# Substitutions in a minibinder against a Streptomyces polyketide cyclase

The target is a polyketide cyclase from Streptomyces.

Target sequence: MGKFSLTHDIQVSAADVWALLLDRSFAERTFGEIYRQYTVTEQSDSGQTVIRKAILEPAADFPGPLAKVLGSGYREAEESNFDTPQSLWSWKRVPSTLSDKVRMEGVVRIEEAGGGHSRMVTEIDIEARIFGIGGLFESTFEKRYREDWDKLAIALNKG

Starting binder sequence: MTIEEEIRELRRRFIAAADAPSQREGERLFEIFDRMDLTDEQDRDMLAFLADLAEDYYRKFPNQ

Folding the sequences together gives this model.
Amino acid sequence: MGKFSLTHDIQVSAADVWALLLDRSFAERTFGEIYRQYTVTEQSDSGQTVIRKAILEPAADFPGPLAKVLGSGYREAEESNFDTPQSLWSWKRVPSTLSDKVRMEGVVRIEEAGGGHSRMVTEIDIEARIFGIGGLFESTFEKRYREDWDKLAIALNKG
Amino acid sequence: MTIEEEIRELRRRFIAAADAPSQREGERLFEIFDRMDLTDEQDRDMLAFLADLAEDYYRKFPNQ
């Protein structure tokens, strides 16, 4: 099982970071640069909660054995819940293959850090129940998420 | 050894690795599978076999 934590200092306020994360145009632009494809299929706002559904194709450099198992046209369905009172973004991703054998989830907290900065704390949990290759899946995707979130932090710093 | 004989041997080794169990041996066998020059049909058949193997494996060893 692969659980890991990421922390990023963002040189804008927590409120500004939160507003950017909720902005559909920012999300499509930013994740569209991070991934090969990123499409928001639904975003609904009930005042305190935002639900976003998206389809993404990661920028893939999977190791050969993993690429073979995941297959061509690999993509992920993402469902996000943004809880504004808590500044808490929870997400789940379901791969297009092996969907019943993989769980990928994250929780992102945006905290005030003083001086007009914020701290983005992300907890990610990856479980791949695939004999012989689950470990490679989990380690490969951890590396991917670390790189992807570094790019997200850069984009948030730009505003 | 023919490609069909290699596939049968690989399947046998996957079964043995799952029964041991040895995740490390399973990983090595995936590297062998990746390097084999298989037809699209042979790849699909092997992937179906491996999906069934994974289901049986995690039923026997749910905490691994």
């Amino acid at each position: 099982m692969g659980k890991f934590s990421l922390t990023h200092d963002i040189q804008v306020s927590a409120a500004d970071v939160w507003a950017l994360l909720l902005d559909r145009s920012f999300a499509e632009r930013t994740f569209g640069e991070i991934y090969r494809q990123y499409t928001v299929t639904e975003q609904s706002d009930s005042g305190q909660t935002v639900i976003r559904k998206a389809i993404l194709e990661p920028a893939a450099d999977f190791p050969g054995p993993l690429a073979k198992v995941l297959g061509s046209g690999y993509r992920e369905a993402e469902e996000s819940n943004f809880d504004t009172p808590q500044s808490l973004w929870s997400w789940k991703r379901v791969p297009s293959t092996l969907s019943d054998k993989v769980r990928m989830e994250g929780v992102v907290r945006i905290e005030e850090a003083g001086g007009g900065h914020s701290r983005m704390v992300t907890e990610i949990d990856i479980e791949a129940r695939i004999f012989g290759i689950g470990g490679l899946f989990e380690s490969t995707f951890e590396k991917r998420y670390r790189e992807d979130w570094d790019k997200l932090a850069i984009a948030l710093n730009k505003g | 050894m023919t490609i069909e004989e290699e596939i049968r041997e690989l399947r046998r080794r996957f079964i043995a690795a799952a029964d041991a169990p040895s995740q490390r041996e399973g990983e090595r066998l995936f590297e062998i599978f990746d390097r084999m020059d298989l037809t699209d049909e042979q790849d699909r058949d092997m992937l179906a076999f491996l999906a069934d193997l994974a289901e049986d494996y995690y039923r026997k060893f749910p905490n691994q």

All structures and binding outcomes here are computed, not measured.

## Asp19→Ala + Gln64→Ala

Binder Asp19, in helix 1, and Gln64, at the chain's end, have no lasting contact with the target. The pair of substitutions probably leaves the binder holding the target more tightly. Neither alanine makes a lasting contact, so the interface does not explain the gain, and neither can be credited alone. Both are carried forward.

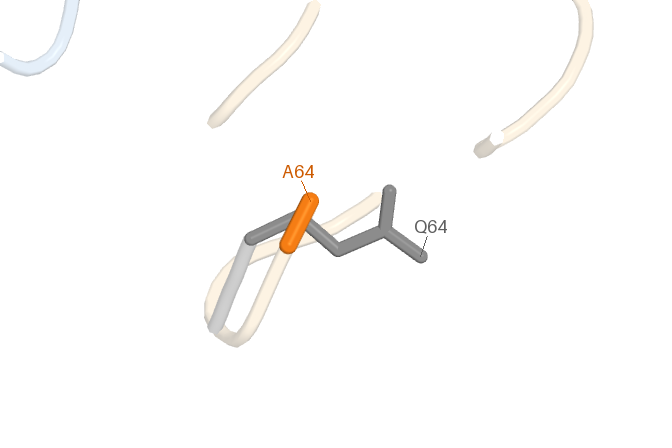
Gln64→Ala, with the old side chain gray and the new one orange; target residues, blue in other close-ups, are too distant to draw. Here and below, any dashes link polar atoms that lie close in one sampled model; the discussion ignores those that don't recur across predictions.

## Ile15→Val

Binder Ile15, in helix 1, does not steadily touch the target. If it becomes valine, binding is likely to be comparable. Val15 also stays out of the interface, which may be why losing one carbon matters little. Ile15 stays.

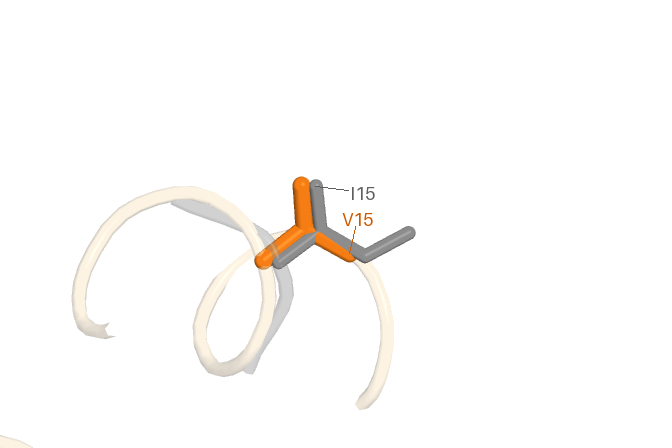
Ile15→Val, with no target residue near enough to draw.

## Asp43→Asn

Binder Asp43, in helix 3, forms a salt bridge with target Lys68. The computed call for asparagine is that binding is up. Asn43 only grazes the lysine, but the backbone of binder Phe33 gains a hydrogen bond to it, and binder Glu55 recovers its starting salt bridge with target Lys101. Removing the charge may free Lys68 to settle against the binder's backbone. Asn43 is carried forward.

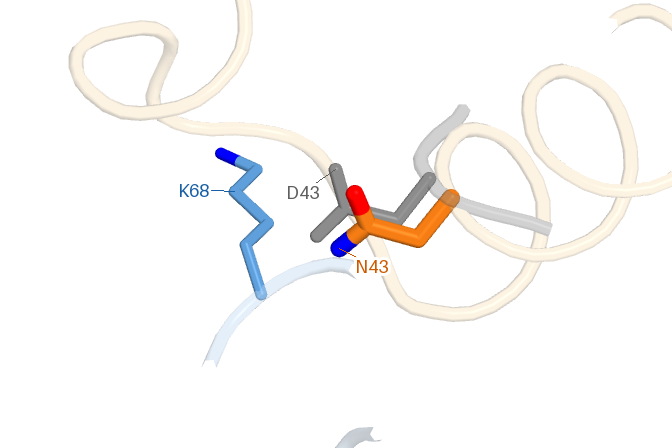
Asp43→Asn beside target Lys68.

## Phe33→Gln

Binder Phe33, in helix 2, rests against target Lys68 and hydrogen-bonds to it through the backbone. Glutamine is a large predicted loss for binding. The mutant cannot be placed reliably on the target, so its contacts are unknown. A flexible, polar side chain may be a poor replacement for a ring against the lysine's hydrocarbon stem. Phe33 stays.

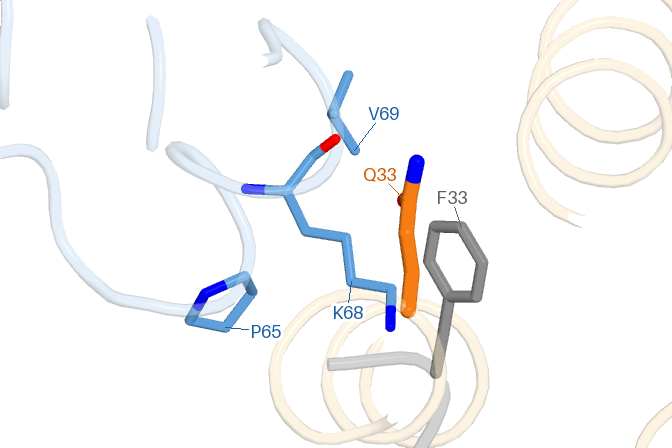
Phe33→Gln laid onto the earlier design's pose, with target Pro65, Lys68 and Val69.

## Tyr58→Thr

Binder Tyr58, in helix 3, lies against target Arg129 and Ile130. With threonine, modelled engagement is greatly reduced relative to the best design so far. Thr58 merely brushes target Lys101 and Arg129. Binder Phe14 also loses contact with target Phe131, and binder Met36 loses its backbone hydrogen bond to target Lys68. Threonine seems too short to cover the loop as the ring does. Tyr58 stays.

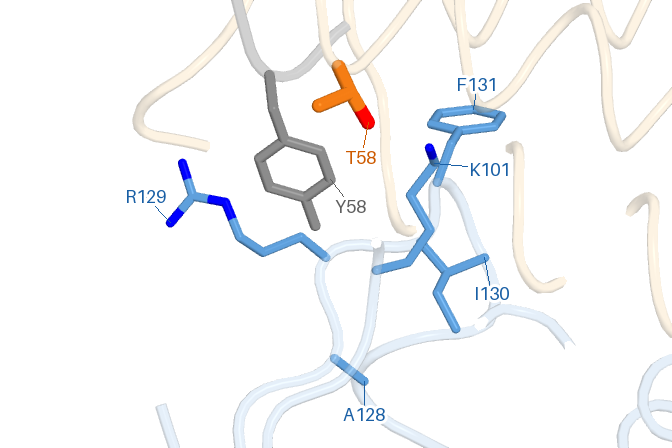
Tyr58→Thr with target Lys101 and Ala128 through Phe131.

## Ala54→Asn

Binder Ala54, in helix 3, touches target Ile130. Asparagine probably leaves the binder gripping more tightly. Asn54 keeps that contact and adds hydrogen bonds to the backbone of target Arg129 and Phe131. An amide can both donate and accept hydrogen bonds, which plausibly suits this loop's exposed backbone.

Elsewhere, binder Glu27 trades packing for a backbone-to-backbone hydrogen bond with target Gly132, and binder Tyr58 bonds to the backbone of target Ile130. Against this, binder Phe14 and Met36 lose their contacts, and binder Glu55 sits near the like charge of target Asp100. Asn54 is carried forward.

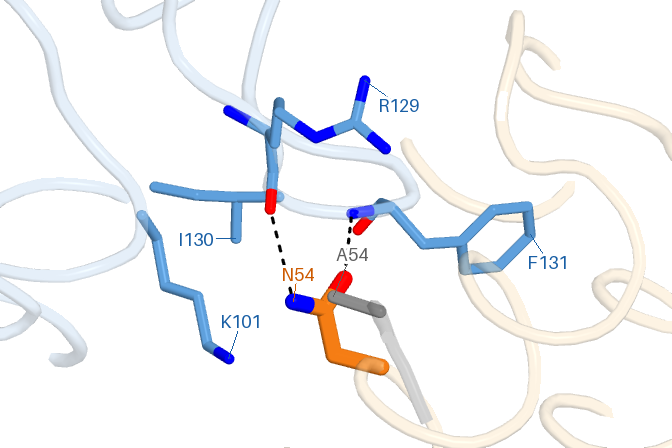
Ala54→Asn with target Lys101, Arg129, Ile130 and Phe131.

## Gln23→Leu

Binder Gln23, in helix 2, leans on target Phe131 and hydrogen-bonds to the backbone of target Gly132. If leucine replaces it, binding is likely to be similar. Leu23 keeps the ring contact but cannot form the bond, and its more hydrophobic surface may compensate. Gln23 stays.

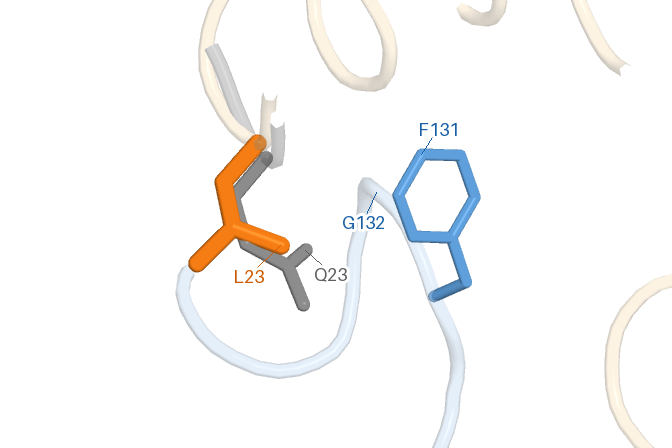
Gln23→Leu with target Phe131 and Gly132.

## Tyr58→Asp

Binder Tyr58 now covers target Arg129 and Ile130 and bonds to the latter's backbone. The computed call for aspartate is that binding is down. Asp58 gives up these contacts for a salt bridge with target Lys101, which apparently does not repay the loss of the ring. Tyr58 stays.

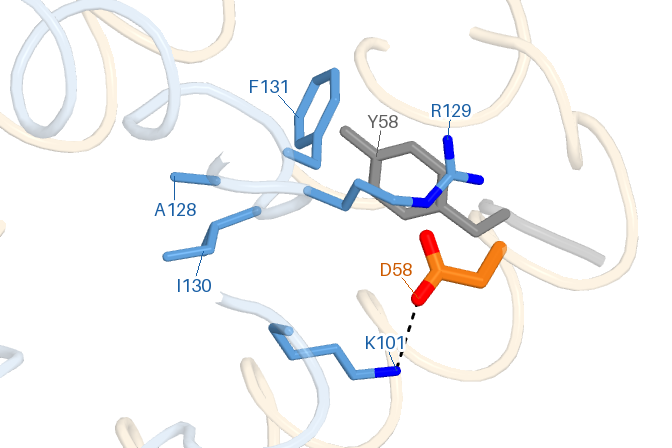
Tyr58→Asp with target Lys101 and Ala128 through Phe131.

## Gly26→His + Asp34→Val

In binder helix 2, Gly26 skims target Phe131 and Gly132. Binder Asp34 meets target Gly64 and Pro65, and its backbone bonds to target Lys68. The pair is a large predicted loss for binding.

His26 presses on the residues that glycine skimmed, while Val34 keeps the packing without the bond. Target Phe131 gains binder Phe14, Phe30 and Leu53 as neighbours but loses Ala17 and Gln23, and Gln23 no longer bonds to target Gly132. Added bulk may displace the target loop, though the two substitutions cannot be separated. Neither is kept.

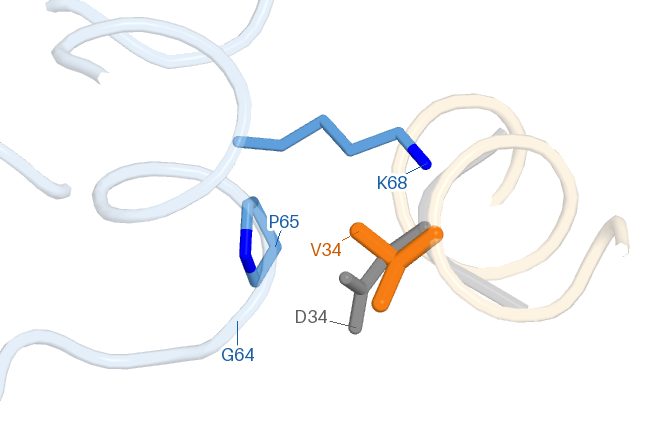
Asp34→Val with target Gly64, Pro65 and Lys68.

## Phe30→Val + Asn54→Asp

Binder Phe30, in helix 2, spans target Val69, Gly132 and Ile133, while binder Asn54 bonds to the backbone of target Arg129 and Phe131. With both replaced, predicted engagement falls far below that of the best design so far.

Val30 touches target Pro65 but no longer reaches Val69. Asp54 gains a salt bridge with target Lys101 but loses the bond to Arg129, and binder Glu27 loses its backbone bond to target Gly132. A smaller hydrophobic side chain, a missing hydrogen-bond donor, or both could be responsible. Neither substitution is kept.

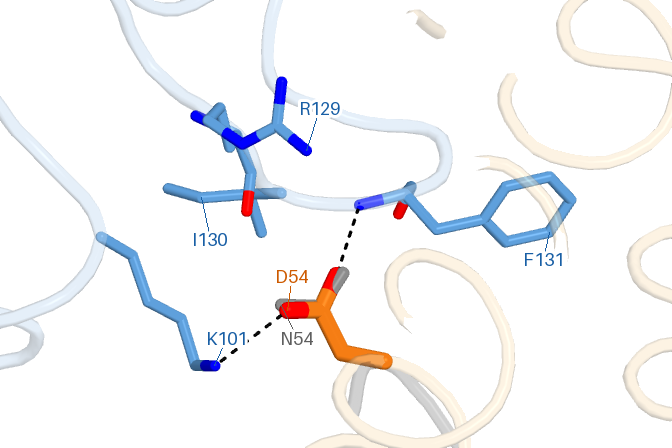
Asn54→Asp with target Lys101, Arg129, Ile130 and Phe131.

## Ala18→Ser + Tyr58→Ala

Binder Ala18, in helix 1, touches target Phe131, and binder Tyr58 covers target Arg129 and Ile130. This mutant probably binds much less tightly. Ser18 still meets Phe131, now joined by binder Leu53, but Ala58 has no lasting contact. Losing the ring is a likely cause, given the earlier mutants at 58, although serine may contribute. Both substitutions are dropped.

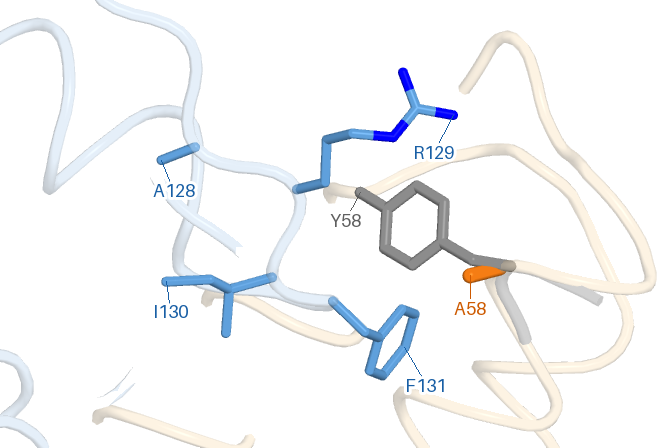
Tyr58→Ala with target Ala128 through Phe131.

## Gly26→Thr + Tyr58→Phe

Binder Gly26 lightly touches target Phe131 and Gly132, and binder Tyr58 supplies packing and a hydrogen bond along the same loop. If both substitutions are made, binding is likely to be far poorer.

Phe58 keeps the packing without the bond. Thr26 pushes against target Phe131 and Gly132, binder Ala17 and Gln23 lose their contacts, and binder Leu53 meets Phe131. The resemblance to the His26 mutant suggests crowding at 26, though this pair does not isolate it. Neither is kept.

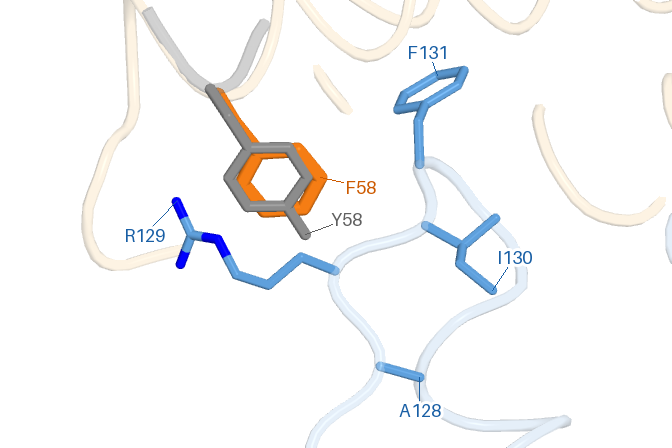
Tyr58→Phe with target Ala128 through Phe131.

## Tyr57→Phe

Binder Tyr57, in helix 3, sits against target Phe131. The computed call for phenylalanine is that binding is flat. The ring contact persists, although binder Asn54 loses its packing against target Ile130. The hydroxyl appears dispensable. Tyr57 stays.

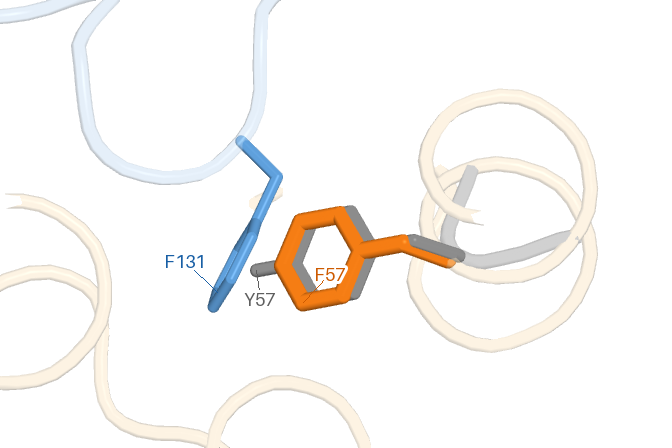
Tyr57→Phe beside target Phe131.

## Ala17→Gln + Leu53→Gly

Binder Ala17, in helix 1, nestles against target Phe131, which binder Leu53, in helix 3, only grazes. The pair is a large predicted loss for binding. No dependable bound arrangement emerges, so contacts cannot explain it. Glutamine may crowd Phe131, and glycine may destabilize helix 3. Neither is kept.

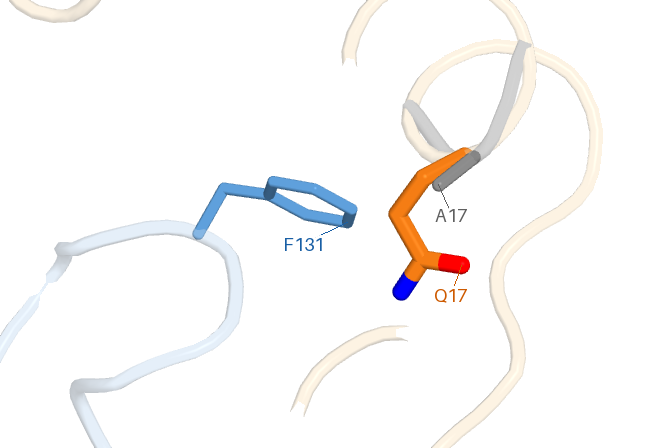
Ala17→Gln laid onto the earlier design's pose, with target Phe131.

## Phe30→Leu + Phe33→Tyr

Binder Phe30 contacts target Val69, Gly132 and Ile133, and binder Phe33 holds target Lys68. With both replaced, modelled engagement is reduced relative to the best design so far.

Leu30 loses target Val69, as does binder Leu47. Tyr33 stays against the lysine without its backbone bond, and binder Glu27 loses its bond to target Gly132. Leucine may bridge the target's helix and loop less well, but the added hydroxyl at 33 could also matter. Both phenylalanines stay.

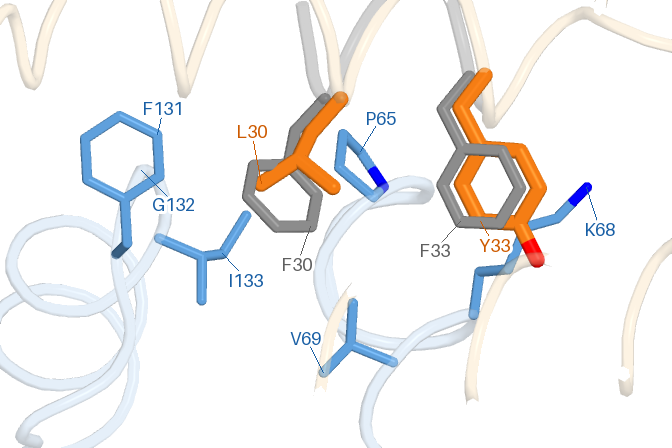
Phe30→Leu + Phe33→Tyr with target Pro65, Lys68, Val69 and Phe131 through Ile133.

## Ala17→Leu

Binder Ala17 offers only a methyl group to target Phe131. Leucine probably leaves the binder holding on far less tightly. Leu17 still touches the ring, but binder Gln23 and Glu27 lose their hold on the loop. New contacts from binder Glu31, Asp34 and Leu53, to target Pro65, Lys68 and Phe131 respectively, do not make up for this. The larger side chain seems to push the loop out of its seat. Ala17 stays.

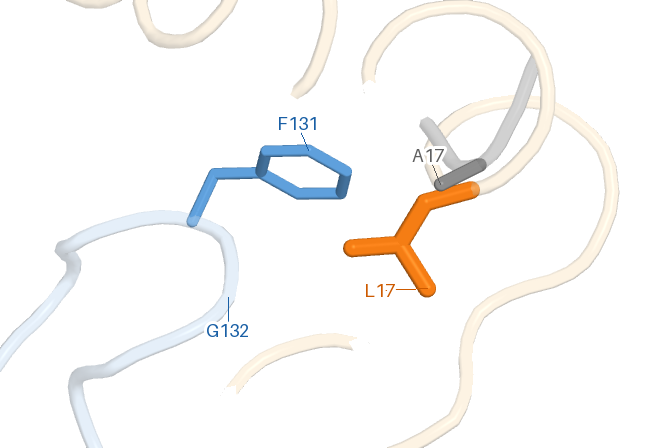
Ala17→Leu with target Phe131 and Gly132.

## Glu55→Asp + Tyr58→Phe

Binder Glu55, in helix 3, pairs with target Lys101 but lies near target Asp100. Binder Tyr58 covers target Arg129 and Ile130 and bonds to the latter's backbone. If both substitutions are made, binding is likely to be comparable.

Asp55 keeps the salt bridge without the close like charge, and Phe58 keeps the packing without the bond. The ring thus seems more important than its hydroxyl, although opposing effects could cancel. This also points toward Thr26 as the main liability in the earlier Phe58 mutant. Neither substitution is kept.

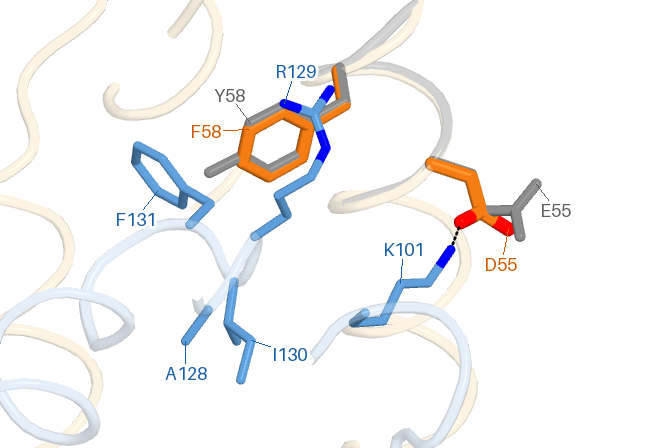
Glu55→Asp + Tyr58→Phe with target Lys101 and Ala128 through Phe131.

## Asp19→Ala + Asp43→Asn + Ala54→Asn + Gln64→Ala

The best design overall carries these four substitutions and is predicted to bind far better than the start. Its interface is modelled with confidence, and in that model binder Asn43 hydrogen-bonds to target Lys68.

Final binder sequence: MTIEEEIRELRRRFIAAAAAPSQREGERLFEIFDRMDLTDEQNRDMLAFLADLNEDYYRKFPNA

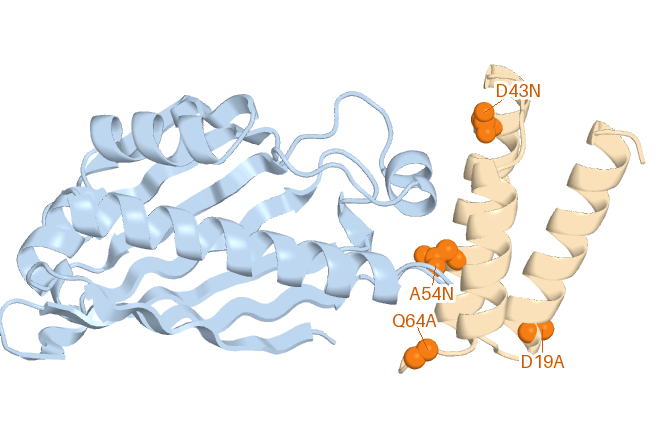
The final complex, with the target pale blue, the binder pale orange and side chains that differ from the start as orange spheres.

## What the target wants from a binder

The predictions favor a close fit around the target loop from Arg129 to Ile133. Binder Ala17, Ala18, Gln23 and Tyr57 surround target Phe131, with leucine tolerated at 23 and phenylalanine at 57. An amide at binder position 54 suits the loop's backbone, and an aromatic ring at 58 covers target Arg129 and Ile130. An acid at 55 pairs with target Lys101.

Along the target helix bearing Lys68 and Val69, they favor phenylalanines at binder positions 30 and 33 and neutral asparagine over aspartate at 43, with binder Asp34 and Leu47 adding contacts.

They disfavor bulk at binder position 17, glutamine at 33 and short side chains at 58, even one that gains a salt bridge. Enlarging Gly26 or shrinking Phe30 also looks costly, although that evidence comes only from paired substitutions.